A lone cysteine lies among the glutamines and charged side chains that line a helical face of the target, a syntaxin-8-like protein from birds (Neognathae). A 77-residue minibinder was edited against this face in successive rounds, each built on the running best. All structures, and all gains or losses in binding, were computed rather than measured.

Target sequence: PPLVRRLSLYDASCQIAQEIAEKIQERNRYQRNGESSAKLNVVIRSSLQNLREKIDQLKDLLLRAVSTHQVTQLEGDRRQNLVDDLLTRQKQLQASYKNEGPEPDMI

Starting binder sequence: SREELRRLAERARNLADFEGLFEPDDPARDEFVRLIREAEEALRRGSPAEIAAIIRRLRRAMEAAYPRLVRVLERLQ

The predicted pose of the binder on its target:
């Protein structure tokens, strides 16, 4: 059912967001120790893009579920809040990654 | 499912060990760790219903902790 698939995608997105946060903290530790973080930066950037793509998928699935009456308006509003929170998390992670300095000009 | 709980518990353990996430002696950390231990016990001896319930509780706890992750990252620059 579509609802089960959307819940799985939401859970996967939350997992990706946490993994990104963990990798950013690891990147920060490498930089504090004077170690290269170039490989980790590539992973972080691709993970941020992957997370954004999954959030877009969630938006599409939610819009379809609401427009085809698979969920009530109240449940639709609740899920919209969850998706908006994920987007906020993605933007915050993006900012945290960027605020630690530009990567490519170090090499 | 049991595999879902295993992955979630591993993520939760990593989250509990995230540097700076909780203040020293924060009761919220103790509650979070206790829930992780319940999840690990459910993996060993839990019924499907117990596993499903722990999954829901653990997800909510992790979602509630997420704003702390961002604050820690912003603080470190």
């Amino acid at each position: 059912p579509p609802l089960v698939r959307r819940l799985s995608l939401y859970d996967a997105s939350c997992q990706i967001a946490q993994e990104i946060a963990e990798k950013i903290q690891e990147r920060n530790r490498y930089q504090r120790n004077g170690e290269s973080s170039a490989k980790l930066n590539v992973v972080i950037r691709s993970s941020l893009q992957n997370l954004r793509e999954k959030i877009d998928q969630l938006k599409d699935l939610l819009l379809r579920a609401v427009s085809t009456h698979q969920v009530t308006q109240l449940e639709g509003d609740r899920r919209q809040n969850l998706v908006d929170d994920l987007l906020t998390r993605q933007k915050q992670l993006q900012a945290s990654y960027k605020n630690e300095g530009p990567e490519p000009d170090m090499i | 499912s049991r595999e879902e709980l295993r992955r979630l518990a591993e993520r939760a353990r990593n989250l509990a060990d995230f540097e700076g996430l909780f203040e020293p002696d924060d009761p919220a950390r103790d509650e979070f760790v206790r829930l992780i231990r319940e999840a690990e016990e459910a993996l060993r001896r839990g019924s499907p219903a117990e596993i499903a319930a722990i999954i829901r509780r653990l997800r909510r706890a992790m979602e509630a902790a997420y704003p702390r992750l961002v604050r820690v990252l912003e603080r470190l620059q």

At the outset, the binder's first helix lay against target Q15 and Q18, and the following loop met target A21, E22 and Q25. Its third helix stretched from target Y10 and D11 across R89 and Q92 to S96.

Under E19L+Y66F, in the first round, predicted binding was far worse. Binder E19, in the loop, had been hydrogen-bonded to target Q25 through backbone, while Y66 in the third helix had rested against target A17, Q18 and R89. Both edits removed polar groups, but no reliable complex emerged to show which loss mattered.

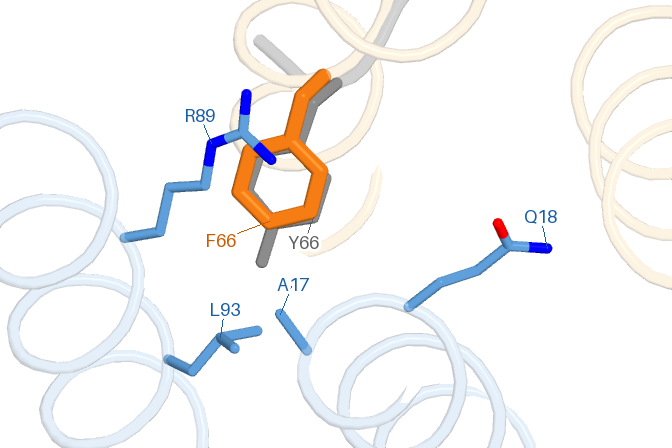
Y66F overlaid on the earlier pose near target A17, Q18, R89 and L93, with the old side chain gray, the new one orange and target residues blue. Throughout, dashed lines are the polar contacts of just the one model drawn; a bond that most other predictions lack is treated as absent in the text.

The binder with Y66M+L76Q was expected to bind far more avidly than the running best. M66 kept the tyrosine's three partners, which a flexible side chain may have fitted more easily. Near the end of the third helix, L76 had only grazed target Q25, R32 and E100, whereas Q76 hydrogen-bonded to Q25, plausibly suiting these polar surroundings. Both edits were carried forward, their contributions unseparated.

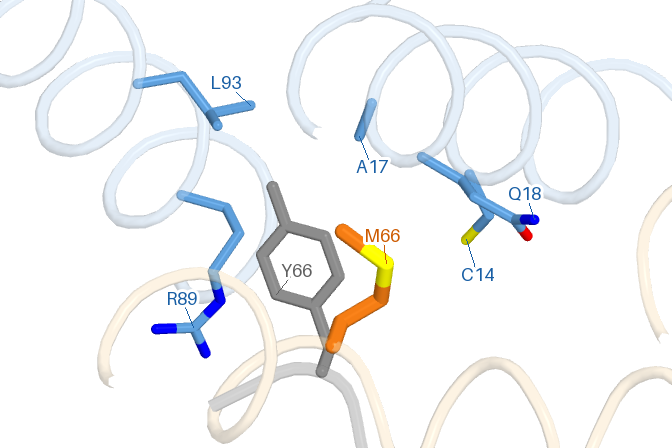
Y66M beside target C14, A17, Q18, R89 and L93.

Carrying L15K+E19Q+E74L+Q76L, the binder was greatly impaired in predicted binding. The edits put a charge where binder L15 had touched target Q18, neutralized E19, which by now paired with target R29, and undid the bond from Q76 to target Q25. Binder E74 had merely brushed target S96. With no credible pose, the cause remained open.

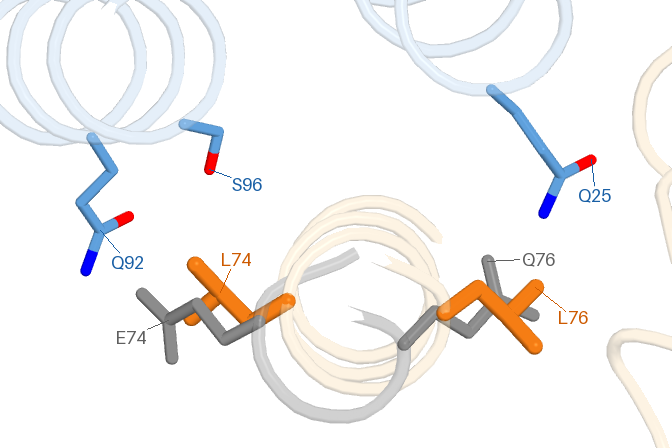
E74L and Q76L overlaid on the earlier pose near target Q25, Q92 and S96.

In round four, under N14R+V70F, modelled binding was better. N14 in the first helix had scarcely reached target Q18 and E22, but the longer, positive R14 lay along E22 and formed a salt bridge with it. In the third helix, V70 had touched only target Q92, whereas F70 spanned R89, Q92 and L93, a patch offering nonpolar surface to a ring. Binder E63 also paired with target R89, although Q76 lost its bond to target Q25. Either edit could have supplied the gain, and both were kept.

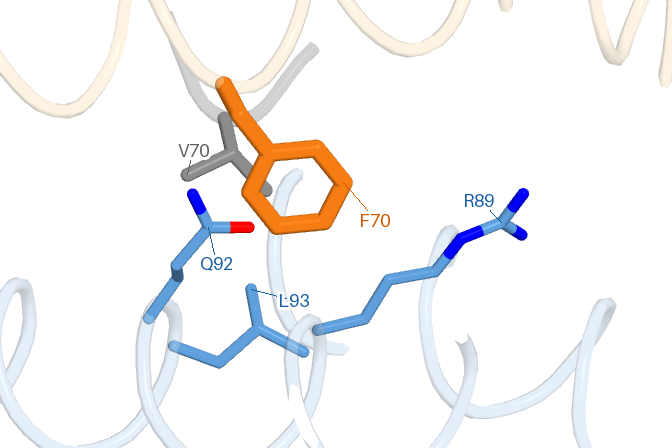
V70F against target R89, Q92 and L93.

With R11K+F70R, the binder was predicted to bind far less avidly than the running best, and no dependable pose was found. Binder R11 in the first helix had contacted target C14, Q15 and Q18, hydrogen-bonding to the last. Lysine retained its charge but offered less reach and fewer donors, while R70 may have been repelled by target R89.

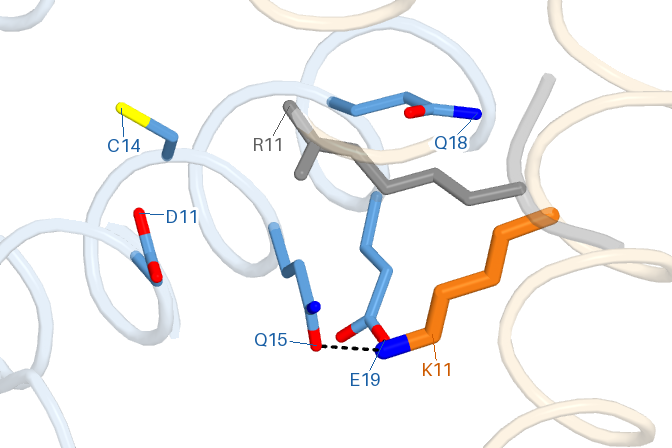
R11K near target D11, C14, Q15, Q18 and E19.

R14N+E19Q+F70I+Q77D left the binder severely impaired in computed binding. It gave up the groups that had formed salt bridges with target E22 and R29, along with the ring over target L93. It also made the binder's terminal residue acidic near target E100. Any of these might have hurt, and the complex was too uncertain to distinguish them.

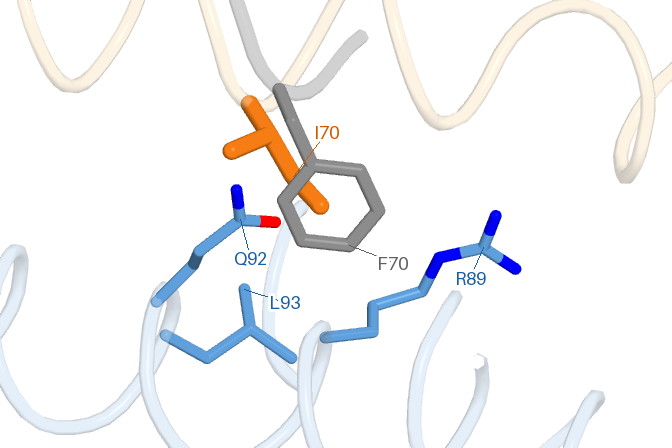
F70I near target R89, Q92 and L93.

Under F18M+Q77F, binding was predicted to be much worse. Binder F18 in the loop had covered target A21, E22 and Q25, whereas M18 reached only Q25. F77 settled against target S96 and N99, which Q77 had only skimmed, and binder R11 shifted from target C14 and Q15 toward target E19 and E22. The ring at position 18 may therefore have helped hold the binder in register.

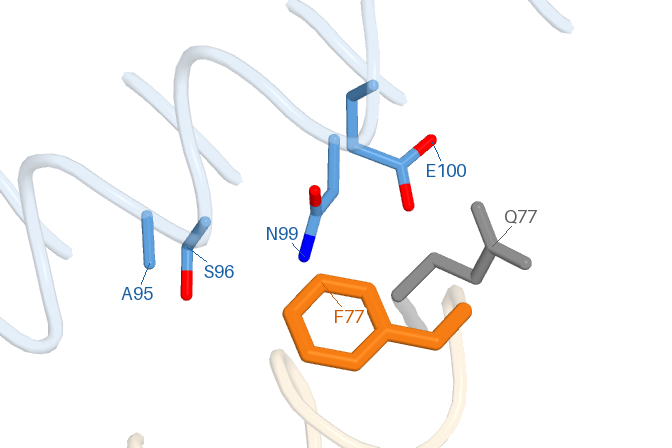
Q77F beside target A95, S96, N99 and E100.

The binder with P67N, in round eight, was expected to bind more avidly than the running best. P67 had made no lasting target contact, whereas N67 hydrogen-bonded to target R89. Asparagine's carbonyl is a natural acceptor for arginine, and removing a proline may also have relaxed the third helix. Binder M66 gained contact with target Q18 and Q77 bonded to the backbone of target Q92, while several contacts lapsed, including the salt bridge from E63 to target R89. This edit was carried forward.

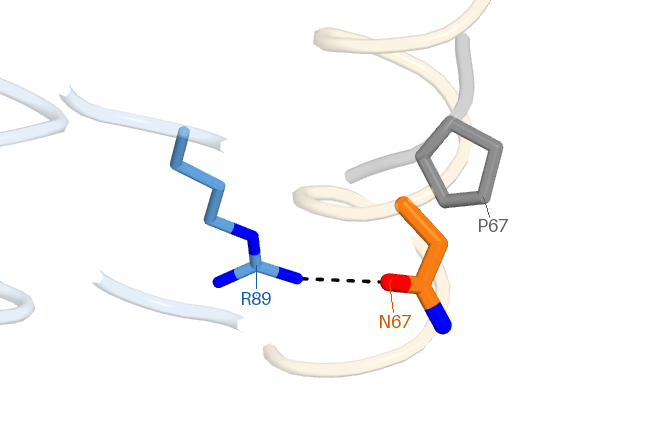
P67N beside target R89.

Carrying E10H+D25G+R56A+E74K, the binder was essentially unchanged in predicted binding. Binder positions 10, 25 and 56 had no persistent target contact before or after, and position 74 only brushed target Q92 with either charge. Their peripheral placement probably explained the tolerance, and the running best stood.

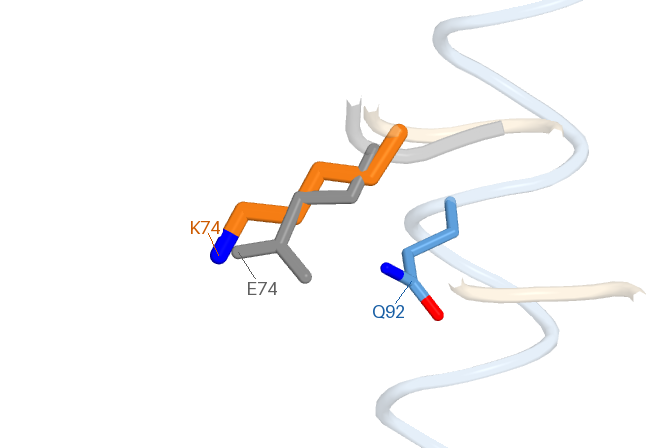
E74K near target Q92.

Under E19L+N67R, computed binding was worse. L19 lost both the backbone bond to target Q25 and the salt bridge to target R29. R67 only grazed target R89, replacing a hydrogen bond with a probably unfavorable meeting of like charges. Binder R14 also lay less closely against target E22.

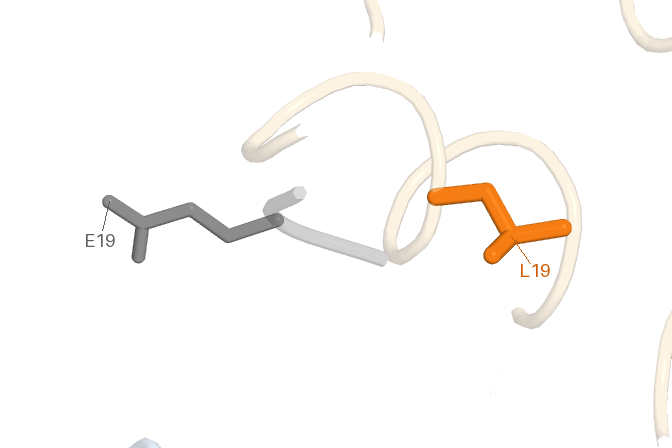
E19L with the old binder overlaid on the new pose and no target residue close enough to draw.

The binder with R11L+E19K was expected to bind much less avidly than the running best. L11 still touched target Q15 and Q18 and kept the backbone bond to Q18, but lost arginine's additional hydrogen bond. Likewise, K19 kept the backbone bond to target Q25 but could not pair with target R29. The backbone bonds alone were apparently insufficient.

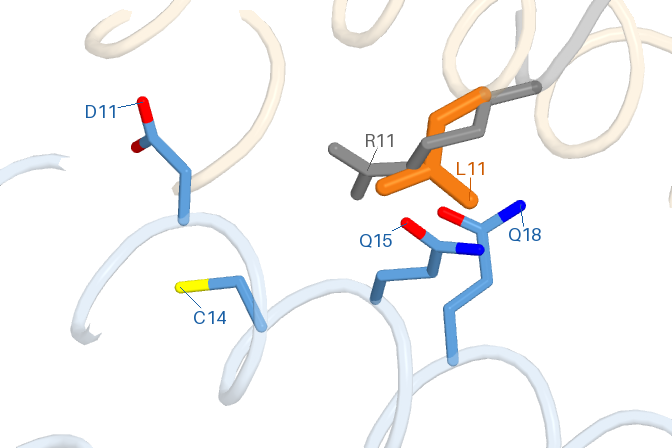
R11L among target D11, C14, Q15 and Q18.

In round twelve, E19M+F70W+Q76Y+Q77L heavily impaired modelled binding. The binder adopted a different pose, with M19 out of steady contact and W70 against target I16, N50, L51 and K54 instead of the patch around R89. Y76 met target L9, and L77 met target L9, Q57 and L58. The added hydrophobic surface may have favored this other face, without making up for the lost contacts.

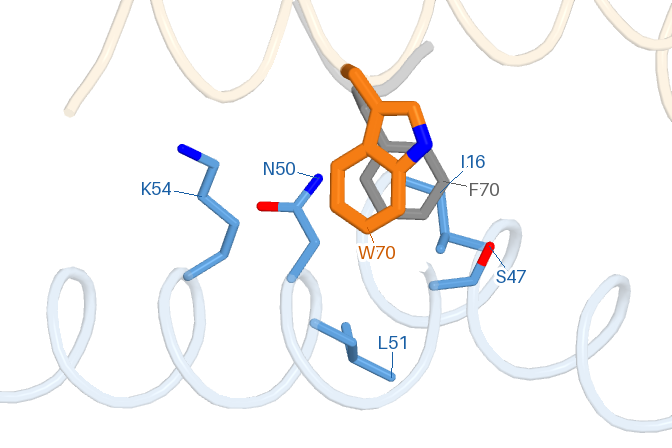
F70W near target I16, S47, N50, L51 and K54, with the old binder overlaid on the new pose.

Under R11T, predicted binding was worse. The short threonine kept the backbone bond to target Q18 but lost the additional hydrogen bond and the contact with target Q15, while binder R14 loosened against target E22. As a single edit, this tied the loss to position 11, suggesting that arginine's length and donors suited the two glutamines.

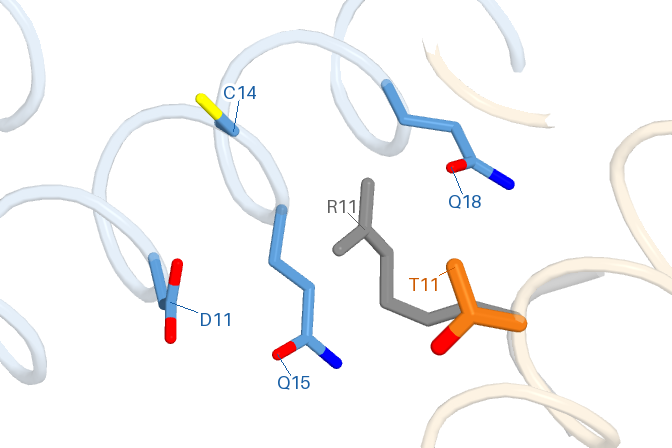
R11T near target D11, C14, Q15 and Q18.

With R14K+L15F+E19P+E63M, the binder was predicted to bind far less avidly than the running best. Binder R14 and E19 had formed salt bridges with target E22 and R29, whereas L15 had only lightly touched target Q18 and E22, and E63 target R89. Proline removed a charge and might have distorted the loop, but without a trustworthy pose this remained conjecture.

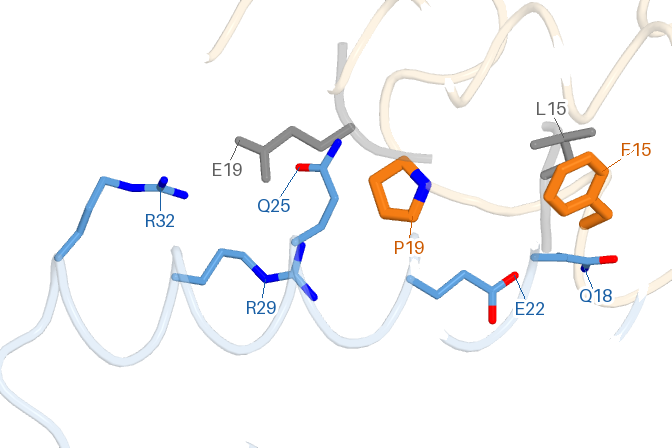
E19P and L15F near target Q18, E22, Q25, R29 and R32.

Carrying R11F+F18V, the binder was greatly impaired in expected binding. F11 lay against target Q15, Q18 and E19 but retained only the backbone bond to Q18. The small V18 lost target A21 and hardly reached E22 and Q25. Both changes echoed earlier losses of hydrogen bonding and coverage at these positions.

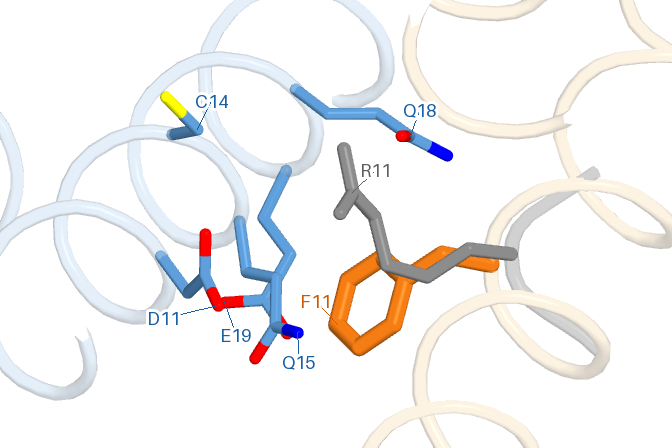
R11F among target D11, C14, Q15, Q18 and E19.

Under E63R+F70Y, modelled binding was far worse. Binder E63 had been loosely near target R89, whereas R63 skimmed target Y10 and L82, perhaps pushed away by the like charge. Y70 kept target R89 and L93 but lost Q92, and binder Q77 lost its bond to that residue's backbone. The added hydroxyl may have fitted poorly, although its effect was not isolated.

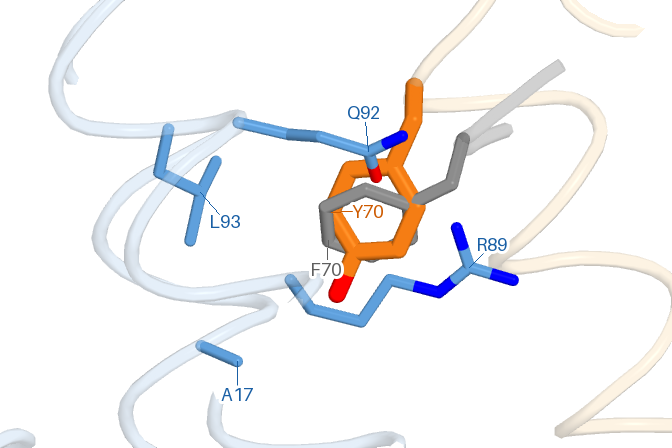
F70Y beside target A17, R89, Q92 and L93.

The binder with E10H was expected to bind about as avidly as the running best. Neither side chain at this first-helix position steadily contacted the target, consistent with round nine, and the edit was not adopted.

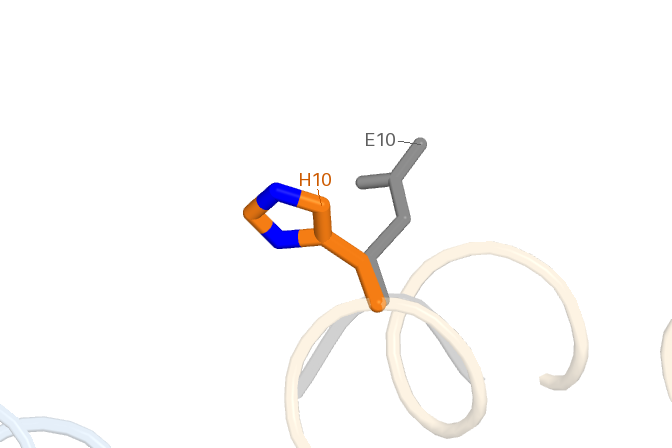
E10H, with no target residue close enough to draw.

Carrying E10H+I55T+R56A+M62I, the binder was improved in predicted binding. None of the new side chains held a target contact, and of the old ones only M62 had brushed target Q18. Binder L15 regained contact with Q18, but had also done so in unsuccessful variants, so the contacts did not explain the gain. An effect of I55T or M62I on the binder's own packing was possible but untested. All four edits were retained.

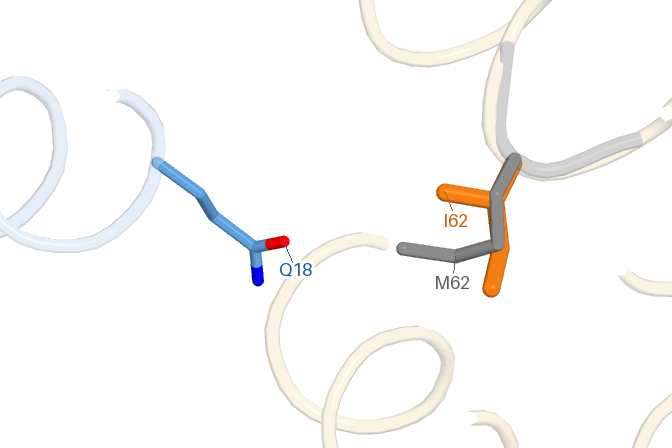
M62I near target Q18.

Under R11I+L15I+F18L+E19D, computed binding was far worse, with no convincing pose. The edits removed arginine's donors and reshaped position 15, both beside target Q18, and took away the ring over target A21, E22 and Q25. D19 kept its charge but may have been too short for target R32, now the partner of binder E19.

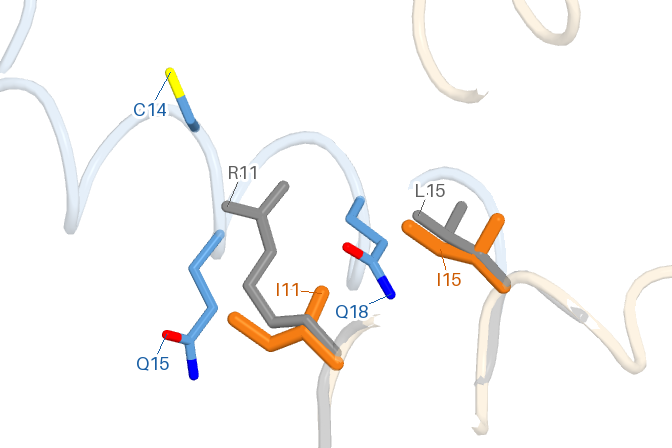
R11I and L15I overlaid on the earlier pose near target C14, Q15 and Q18.

The best design overall came from round eighteen and carried E10H+N14R+I55T+R56A+M62I+Y66M+P67N+V70F+L76Q. It was predicted to bind far better than the starting binder, with a confidently modelled interface.

Final binder sequence: SREELRRLAHRARRLADFEGLFEPDDPARDEFVRLIREAEEALRRGSPAEIAAITARLRRAIEAAMNRLFRVLERQQ

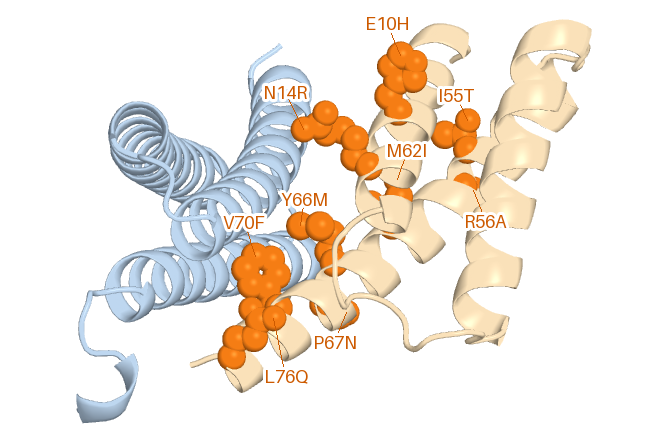
The whole final complex, with the target pale blue, the binder pale orange and side chains differing from the start shown as orange spheres.

For this target, the predictions favored long polar side chains arranged around two phenylalanines. In the binder's first helix and loop, these were R11 for hydrogen bonding to target Q18, R14 for pairing with target E22, F18 for covering target A21, E22 and Q25, and E19 for reaching target R29 or R32. In the third helix, they favored a flexible M66 against target Q18, a hydrogen-bond acceptor at 67 for target R89, and F70 over target R89, Q92 and L93. Binder L15 and L69 supplied nonpolar contact with target Q18 and A21, R59 and E63 paired with target D11 and R89, and Q77 bonded to the backbone of target Q92.

The predictions disfavored replacing binder R11, F18, E19 or F70, placing positive charge near target R89, and loading the binder's C-terminal end with hydrophobic residues. Among these preferences, only those at positions 11 and 67 were supported by single edits, and the rest were inferred from contacts and combined changes.